Antibody Fv design against a Providencia helix-turn-helix regulator

A phenylalanine stands out among the aliphatic, polar and charged residues of this largely helical site on a helix-turn-helix transcriptional regulator from Providencia. Every structure and effect on binding described here is computed by prediction, not measured.

Target sequence: MHIAKKKNIYALLGNHLRKARVSKGLSGNELGSIIHLSQQQVSRYELGINKLSLDKLIEIVIFLDIDINEITKIIAKQVEYEKMS

Starting Fv: VH: DVQLQESGPSLVKPSQTLSLTCSVTGDSRRVRIWSWIRKFPGNRLEYMGYVYNPESKSYNPSLKSRISITRDTSKNQYYLDLNSVTTEDTATYYCANLFNGYWGQGTLVTVSA VL: DIVLTQSPATLSVTPGNSVSLSCRASQSIEEVLHWYQQKSHESPRLLIKAASELDSGIPSRFSGSGSGTDFTLSINSVETEDFGMYFCQQSYDDRRTFGGGTKLEIK

Predicted starting complex, target first:
Amino acid sequence: MHIAKKKNIYALLGNHLRKARVSKGLSGNELGSIIHLSQQQVSRYELGINKLSLDKLIEIVIFLDIDINEITKIIAKQVEYEKMS
Amino acid sequence: DVQLQESGPSLVKPSQTLSLTCSVTGDSRRVRIWSWIRKFPGNRLEYMGYVYNPESKSYNPSLKSRISITRDTSKNQYYLDLNSVTTEDTATYYCANLFNGYWGQGTLVTVSA
Amino acid sequence: DIVLTQSPATLSVTPGNSVSLSCRASQSIEEVLHWYQQKSHESPRLLIKAASELDSGIPSRFSGSGSGTDFTLSINSVETEDFGMYFCQQSYDDRRTFGGGTKLEIK
Repeated sequence: MHIAKKKNIYALLGNHLRKARVSKGLSGNELGSIIHLSQQQVSRYELGINKLSLDKLIEIVIFLDIDINEITKIIAKQVEYEKMS
Repeated sequence: DVQLQESGPSLVKPSQTLSLTCSVTGDSRRVRIWSWIRKFPGNRLEYMGYVYNPESKSYNPSLKSRISITRDTSKNQYYLDLNSVTTEDTATYYCANLFNGYWGQGTLVTVSA
Repeated sequence: DIVLTQSPATLSVTPGNSVSLSCRASQSIEEVLHWYQQKSHESPRLLIKAASELDSGIPSRFSGSGSGTDFTLSINSVETEDFGMYFCQQSYDDRRTFGGGTKLEIK
């Protein structure tokens, strides 16, 4: 079982960002307008299909007022996962 | 500690422009996106649109040709302009943040000849 | 257009009893549905966001469930302060459509 697929950190982060967006009552189109991305680009980032740059992640975290500790926990879990391989 | 208050005329004639102001007091830094919502007689609510900055605003498609939402951050004021009103635009108008955490008290605007 | 249909239009309940309010969307909106309470002469108050997440400061007797097209707001052991109008709203698209509301009144 040592060949299990690695988790995609961009999918994990993207899903968290989507949940935060929905919790704040924003559509994908509205978030995209604010951060200068199309609705399709927002969707691809939220699914982890496209890799979210650090500066765009920071912009979204600030705009949605996301608790940075939530992002830190996601990264920490990925680090622990990678250590097992 | 954030308070929003709508102001403007309570009576507007058909075909005129309805213009309202939302004034923010208190810790306005927590209110980043301003929206307008209206409540018609009979308890029907309609989201109208928002403004974040001059390049980032969005309007309900049903109002897109008639609506403008703007802001003056130096005055902590946000504005609604609704063109070419009819009696069907009679409603209580609320300003609120897009996250819906802060709402004004609402102002009734009647459109009547 | 996404239409939200709330039922019943009016719900009469004796304080202490529990109720459920329904909101049905004309197409899937995933979990992107929010619930508001509006008491007489007050502004709306956000209760539930993203179908099931309680907003800060909302009593735990309120809960939400559902996804796709069928959503429910439940109030366990209704209190006298809970009477008023309840609206669902979708933010799946830019119209941000509200439902027609359910009036919760004393029996």

Binder residues carry H: (heavy) or L: (light) and are numbered sequentially along each chain; target residues have no prefix. At the start, the heavy chain covers the phenylalanine, F63, along with L26 and I34, while the light chain forms salt bridges with R18 and E30. Each variant is built on the template, the best design so far, which changes only where stated.

H:E55D/H:S56A alters CDR-H2, where H:E55 has no steady target contact and H:S56 hydrogen-bonds to the S33 backbone and rests against I34. The binder is predicted to perform like the template. H:D55 also stays clear of the target, and H:A56 leans on S33 without the hydrogen bond, suggesting that serine's bond is worth little.

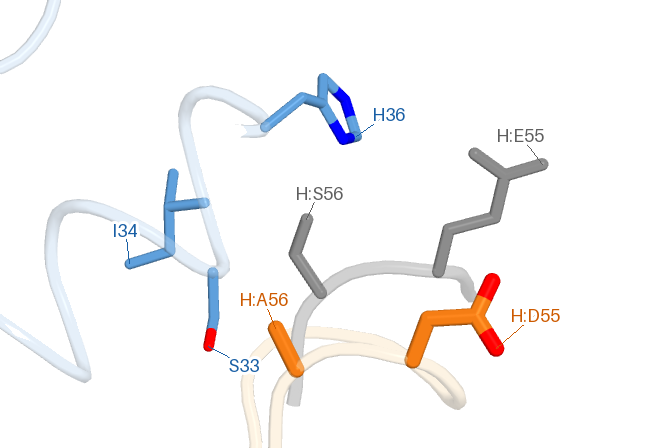
H:E55D/H:S56A near S33, I34 and H36, with old side chains gray, new ones orange and target residues blue. Throughout, dashed lines are the polar contacts of just the one model drawn; the text goes by what most predictions agree on, which may be fewer bonds.

L:K49Q replaces a framework lysine that only grazes S23. Against the target, this variant is predicted to perform far worse than the template. No reliable pose emerges. So faint a contact does not explain the loss, though the lysine's charge may matter indirectly.

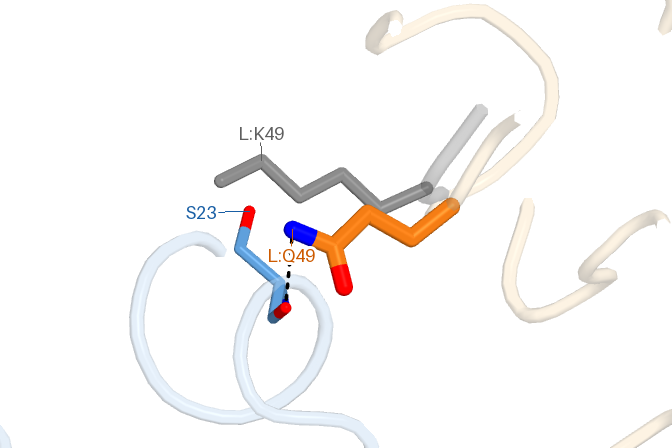
L:K49Q beside target S23.

H:S56N/L:Y92L changes the serine at S33 and I34 together with a CDR-L3 tyrosine that brushes S27. With this pair, the modelled interaction is reinforced, and the variant becomes the template. Both new residues keep their predecessors' contacts, while L:D94 loses its hydrogen bond to N29. The contacts do not account for the gain, and neither substitution can be credited alone.

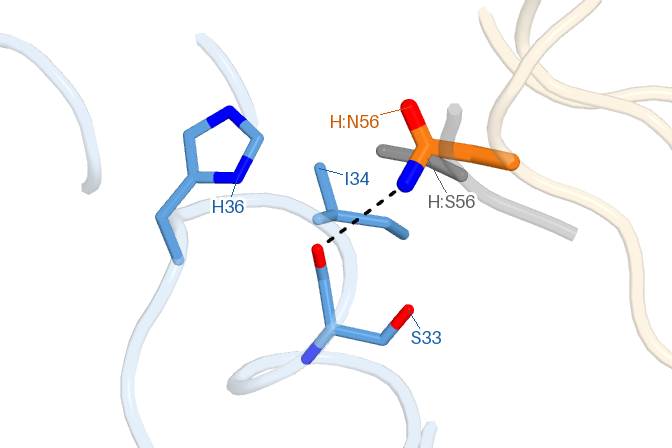
H:S56N with target S33, I34 and H36.

L:E31D shortens a CDR-L1 acid that forms a salt bridge with R18. The substitution is expected to strengthen the complex and is carried forward. Aspartate keeps the bridge, and its shorter side chain may give up less freedom in holding the carboxylate against the arginine.

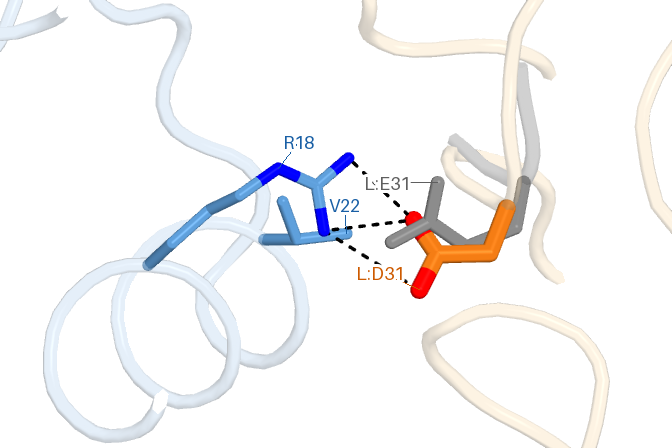
L:E31D with target R18 and V22.

L:D31L exchanges that same partner of R18 for a hydrophobic residue. The binder is predicted to underperform the template by a wide margin. Leucine forms no bridge and only skims V22, and heavy-chain contacts with F63, S33 and E30 drop away too. The charge pair probably helps seat the whole Fv.

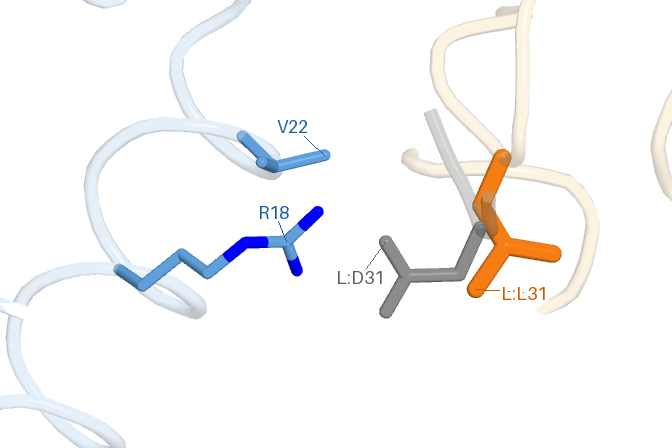
L:D31L with target R18 and V22.

H:N56R replaces an asparagine that, in the current template, lies against I34 and hydrogen-bonds to both the backbone and side chain of S33. The variant's computed performance is far worse than the template's. Arginine keeps the backbone bond, rests on S33 and hydrogen-bonds to H36, but gives up I34 and the S33 side-chain bond; H:S58 also loses its bond to E30. A long, charged side chain seems a poor fit at such close range.

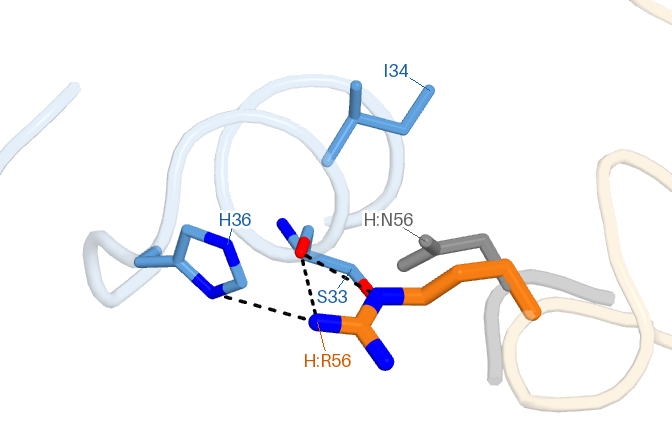
H:N56R with target S33, I34 and H36.

H:V31M/H:N56V changes the same asparagine and a CDR-H1 valine that sits against F63. With these substitutions, the predicted interaction is undermined. Methionine finds no steady contact, and H:V56 touches S33 without hydrogen bonding. Elsewhere, H:R30 gains a salt bridge with D65, H:R32 meets F63, H:I33 replaces H:L98 on L26, and the H:S58 bond to E30 goes. Either substitution could be responsible.

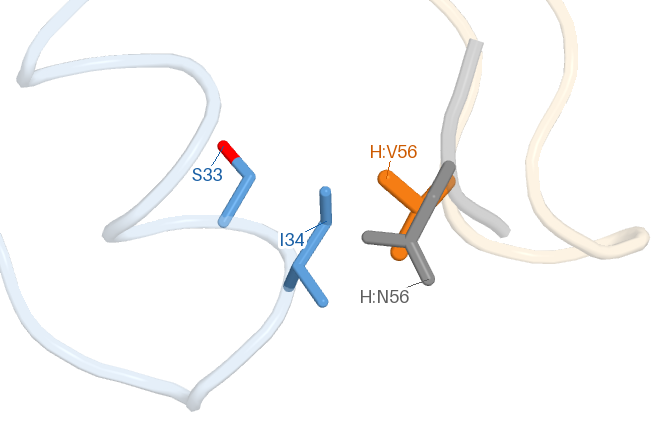
H:N56V with target S33 and I34.

H:Y50A removes a CDR-H2 ring that lies against E30. This is expected to weaken the complex. Alanine makes no lasting contact, and its neighbours change partners: H:I33 and H:Y52 lose F63 and pick up L26 and E30, respectively, while H:N56 loses I34. The tyrosine likely supports the surrounding hydrophobic packing as well as making its own contact.

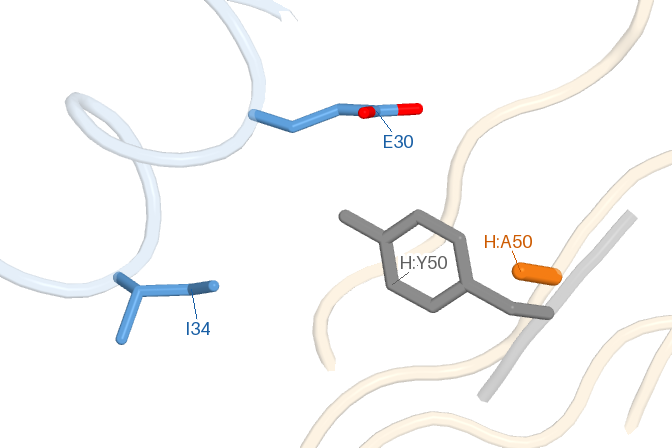
H:Y50A with target E30 and I34.

H:S58G strips the side chain from a CDR-H2 serine that touches and hydrogen-bonds to E30. The binder is predicted to underperform the template. Glycine has no steady hold on the target, and H:V31 slips off F63. The missing hydroxyl, a more flexible backbone or both may be the cause.

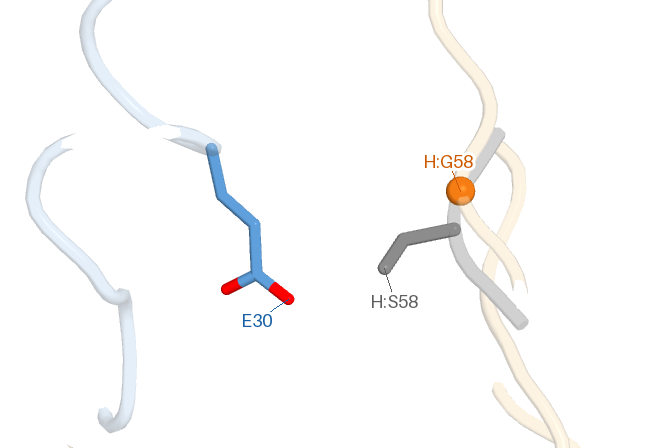
H:S58G beside target E30.

H:F99A/H:G101N alters CDR-H3, where the phenylalanine spans K24, L26 and F63 and the glycine has no stable contact. Against the target, the modelled variant performs worse than the template. H:A99 retains only K24, and H:N101 adds no contact. H:L98 leaves L26 and heavy-chain hydrogen bonds to S33 and E30 are lost, although H:R30 gains D65 and L:D94 bonds to S27 and N29. Loss of the ring over the hydrophobic patch is a plausible cause, but the pair does not isolate it.

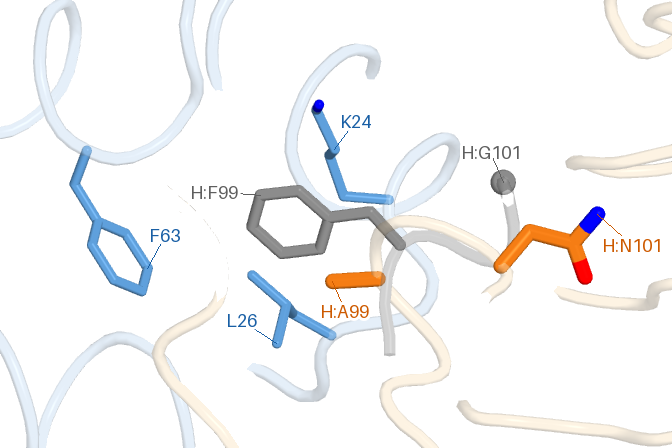
H:F99A/H:G101N with target K24, L26 and F63.

H:L98V shortens the adjacent CDR-H3 residue, which rests on L26. As a result, the computed interaction is undermined. Valine meets G25 instead, H:F99 picks up L64, and H:S58 loses its bond to E30. A short, beta-branched side chain probably fits this part of the loop less well than leucine.

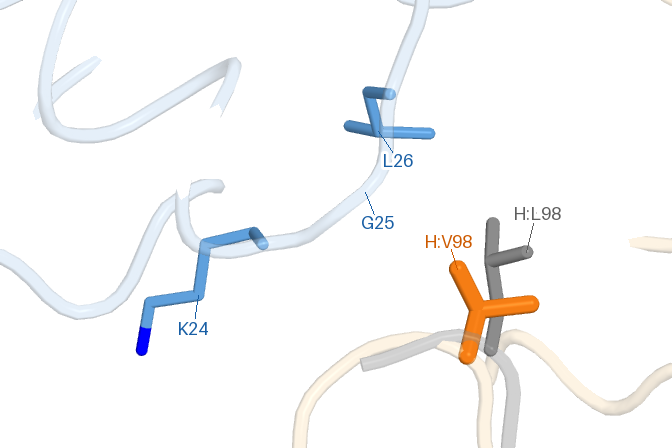
H:L98V with target K24, G25 and L26.

L:V32A trims a CDR-L1 valine in contact with V22. It is expected to strengthen the complex, and the variant becomes the template. Alanine hardly reaches V22, but L:A50 now settles against it, suggesting that less bulk lets CDR-L2 approach the helix. The H:S58 bond to E30 and the H:L98 contact with L26 both disappear, so neither seems essential, and their loss alone may not explain the earlier results at those positions.

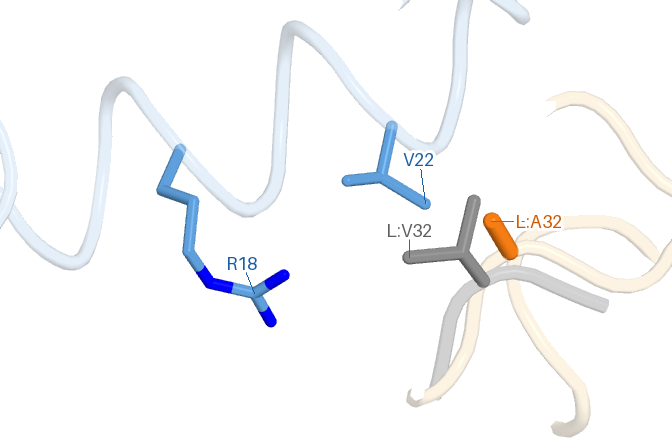
L:V32A with target R18 and V22.

H:V31N puts an amide in place of the valine against F63. The binder is predicted to perform like the template, which keeps its valine. Asparagine preserves the F63 contact and adds a hydrogen bond to the I62 backbone. That bond may only repay the cost of taking the amide out of water.

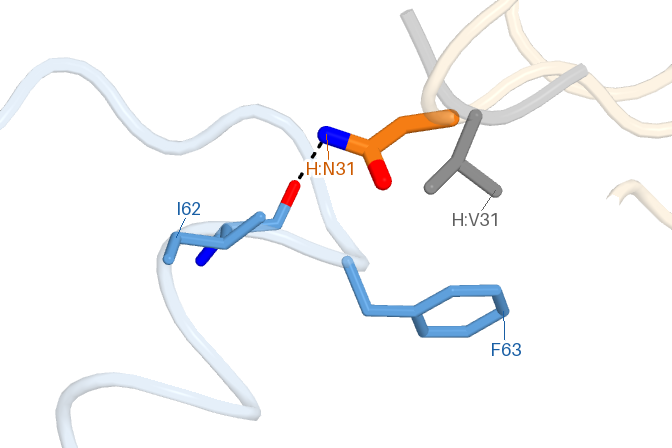
H:V31N with target I62 and F63.

L:K49L returns to the framework lysine at the edge of S23. This variant is predicted to perform far worse than the template. Leucine makes fuller contact with S23 and H:L98 regains L26, so the contacts again offer no explanation. Since glutamine and leucine are both neutral, the positive charge may be what counts.

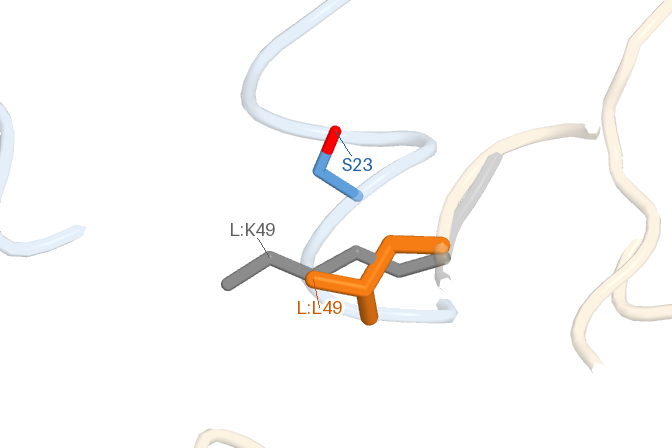
L:K49L beside target S23.

L:R96S removes a CDR-L3 arginine that hydrogen-bonds to the G25 backbone and forms a salt bridge with E30. With this substitution, the predicted interaction is severely undermined. The Fv can no longer be placed on the target with confidence. Serine has neither the reach nor the charge of arginine, which likely anchors the middle of the interface.

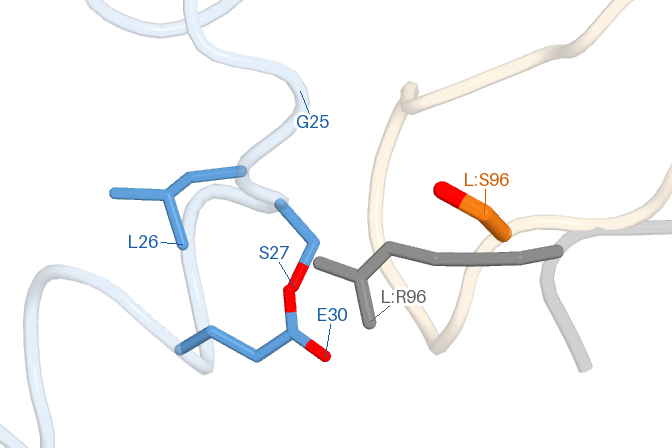
L:R96S, laid onto the template's pose, with target G25, L26, S27 and E30.

L:A50L enlarges the CDR-L2 alanine lying against V22 and S23. It is expected to weaken the complex greatly. The prediction settles on no dependable binding geometry. Probably the helix sits too close to leave room for leucine.

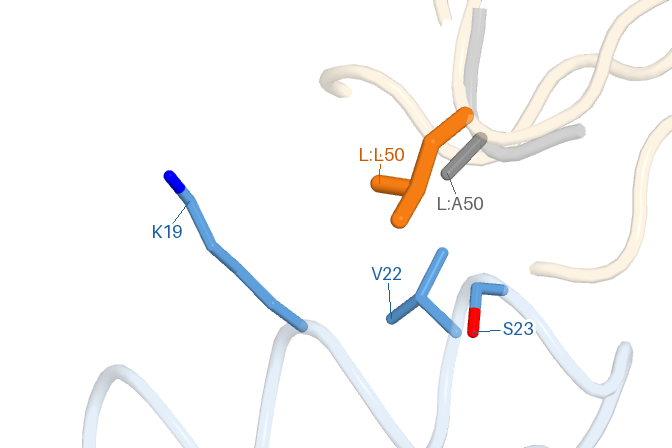
L:A50L with target K19, V22 and S23.

The best design overall is H:S56N/L:E31D/L:V32A/L:Y92L. It is predicted to bind far better than the starting Fv, and its interface is modelled with confidence.

Final Fv: VH: DVQLQESGPSLVKPSQTLSLTCSVTGDSRRVRIWSWIRKFPGNRLEYMGYVYNPENKSYNPSLKSRISITRDTSKNQYYLDLNSVTTEDTATYYCANLFNGYWGQGTLVTVSA VL: DIVLTQSPATLSVTPGNSVSLSCRASQSIEDALHWYQQKSHESPRLLIKAASELDSGIPSRFSGSGSGTDFTLSINSVETEDFGMYFCQQSLDDRRTFGGGTKLEIK

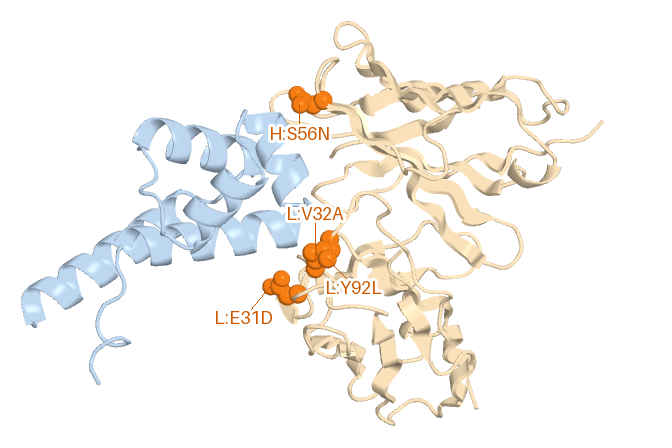
The final complex, with the target pale blue, the binder pale orange and side chains that differ from the start as orange spheres.

The predictions favor a binder that pairs with the target's charges while covering its hydrophobic patch. R18 calls for an acid at L:31, preferably aspartate, and E30 and the G25 backbone call for arginine at L:96. The patch formed by L26, I34, F63 and L64 is covered by the rings of H:F99 and H:Y52, helped by H:I33 and by valine or asparagine at H:31. Tyrosine at H:50, serine at H:58 and leucine at H:98 are each preferred to the smaller residue tried. At H:56, the best design has a compact asparagine that hydrogen-bonds to S33 while staying against I34.

Near V22 and S23, the predictions favor small side chains, with alanine at both L:32 and L:50, and they favor lysine at L:49 despite its slight contact. They argue against neutralizing L:31, L:49 or L:96, adding bulk at L:50, placing arginine at H:56, and trimming the large heavy-chain residues around the hydrophobic patch.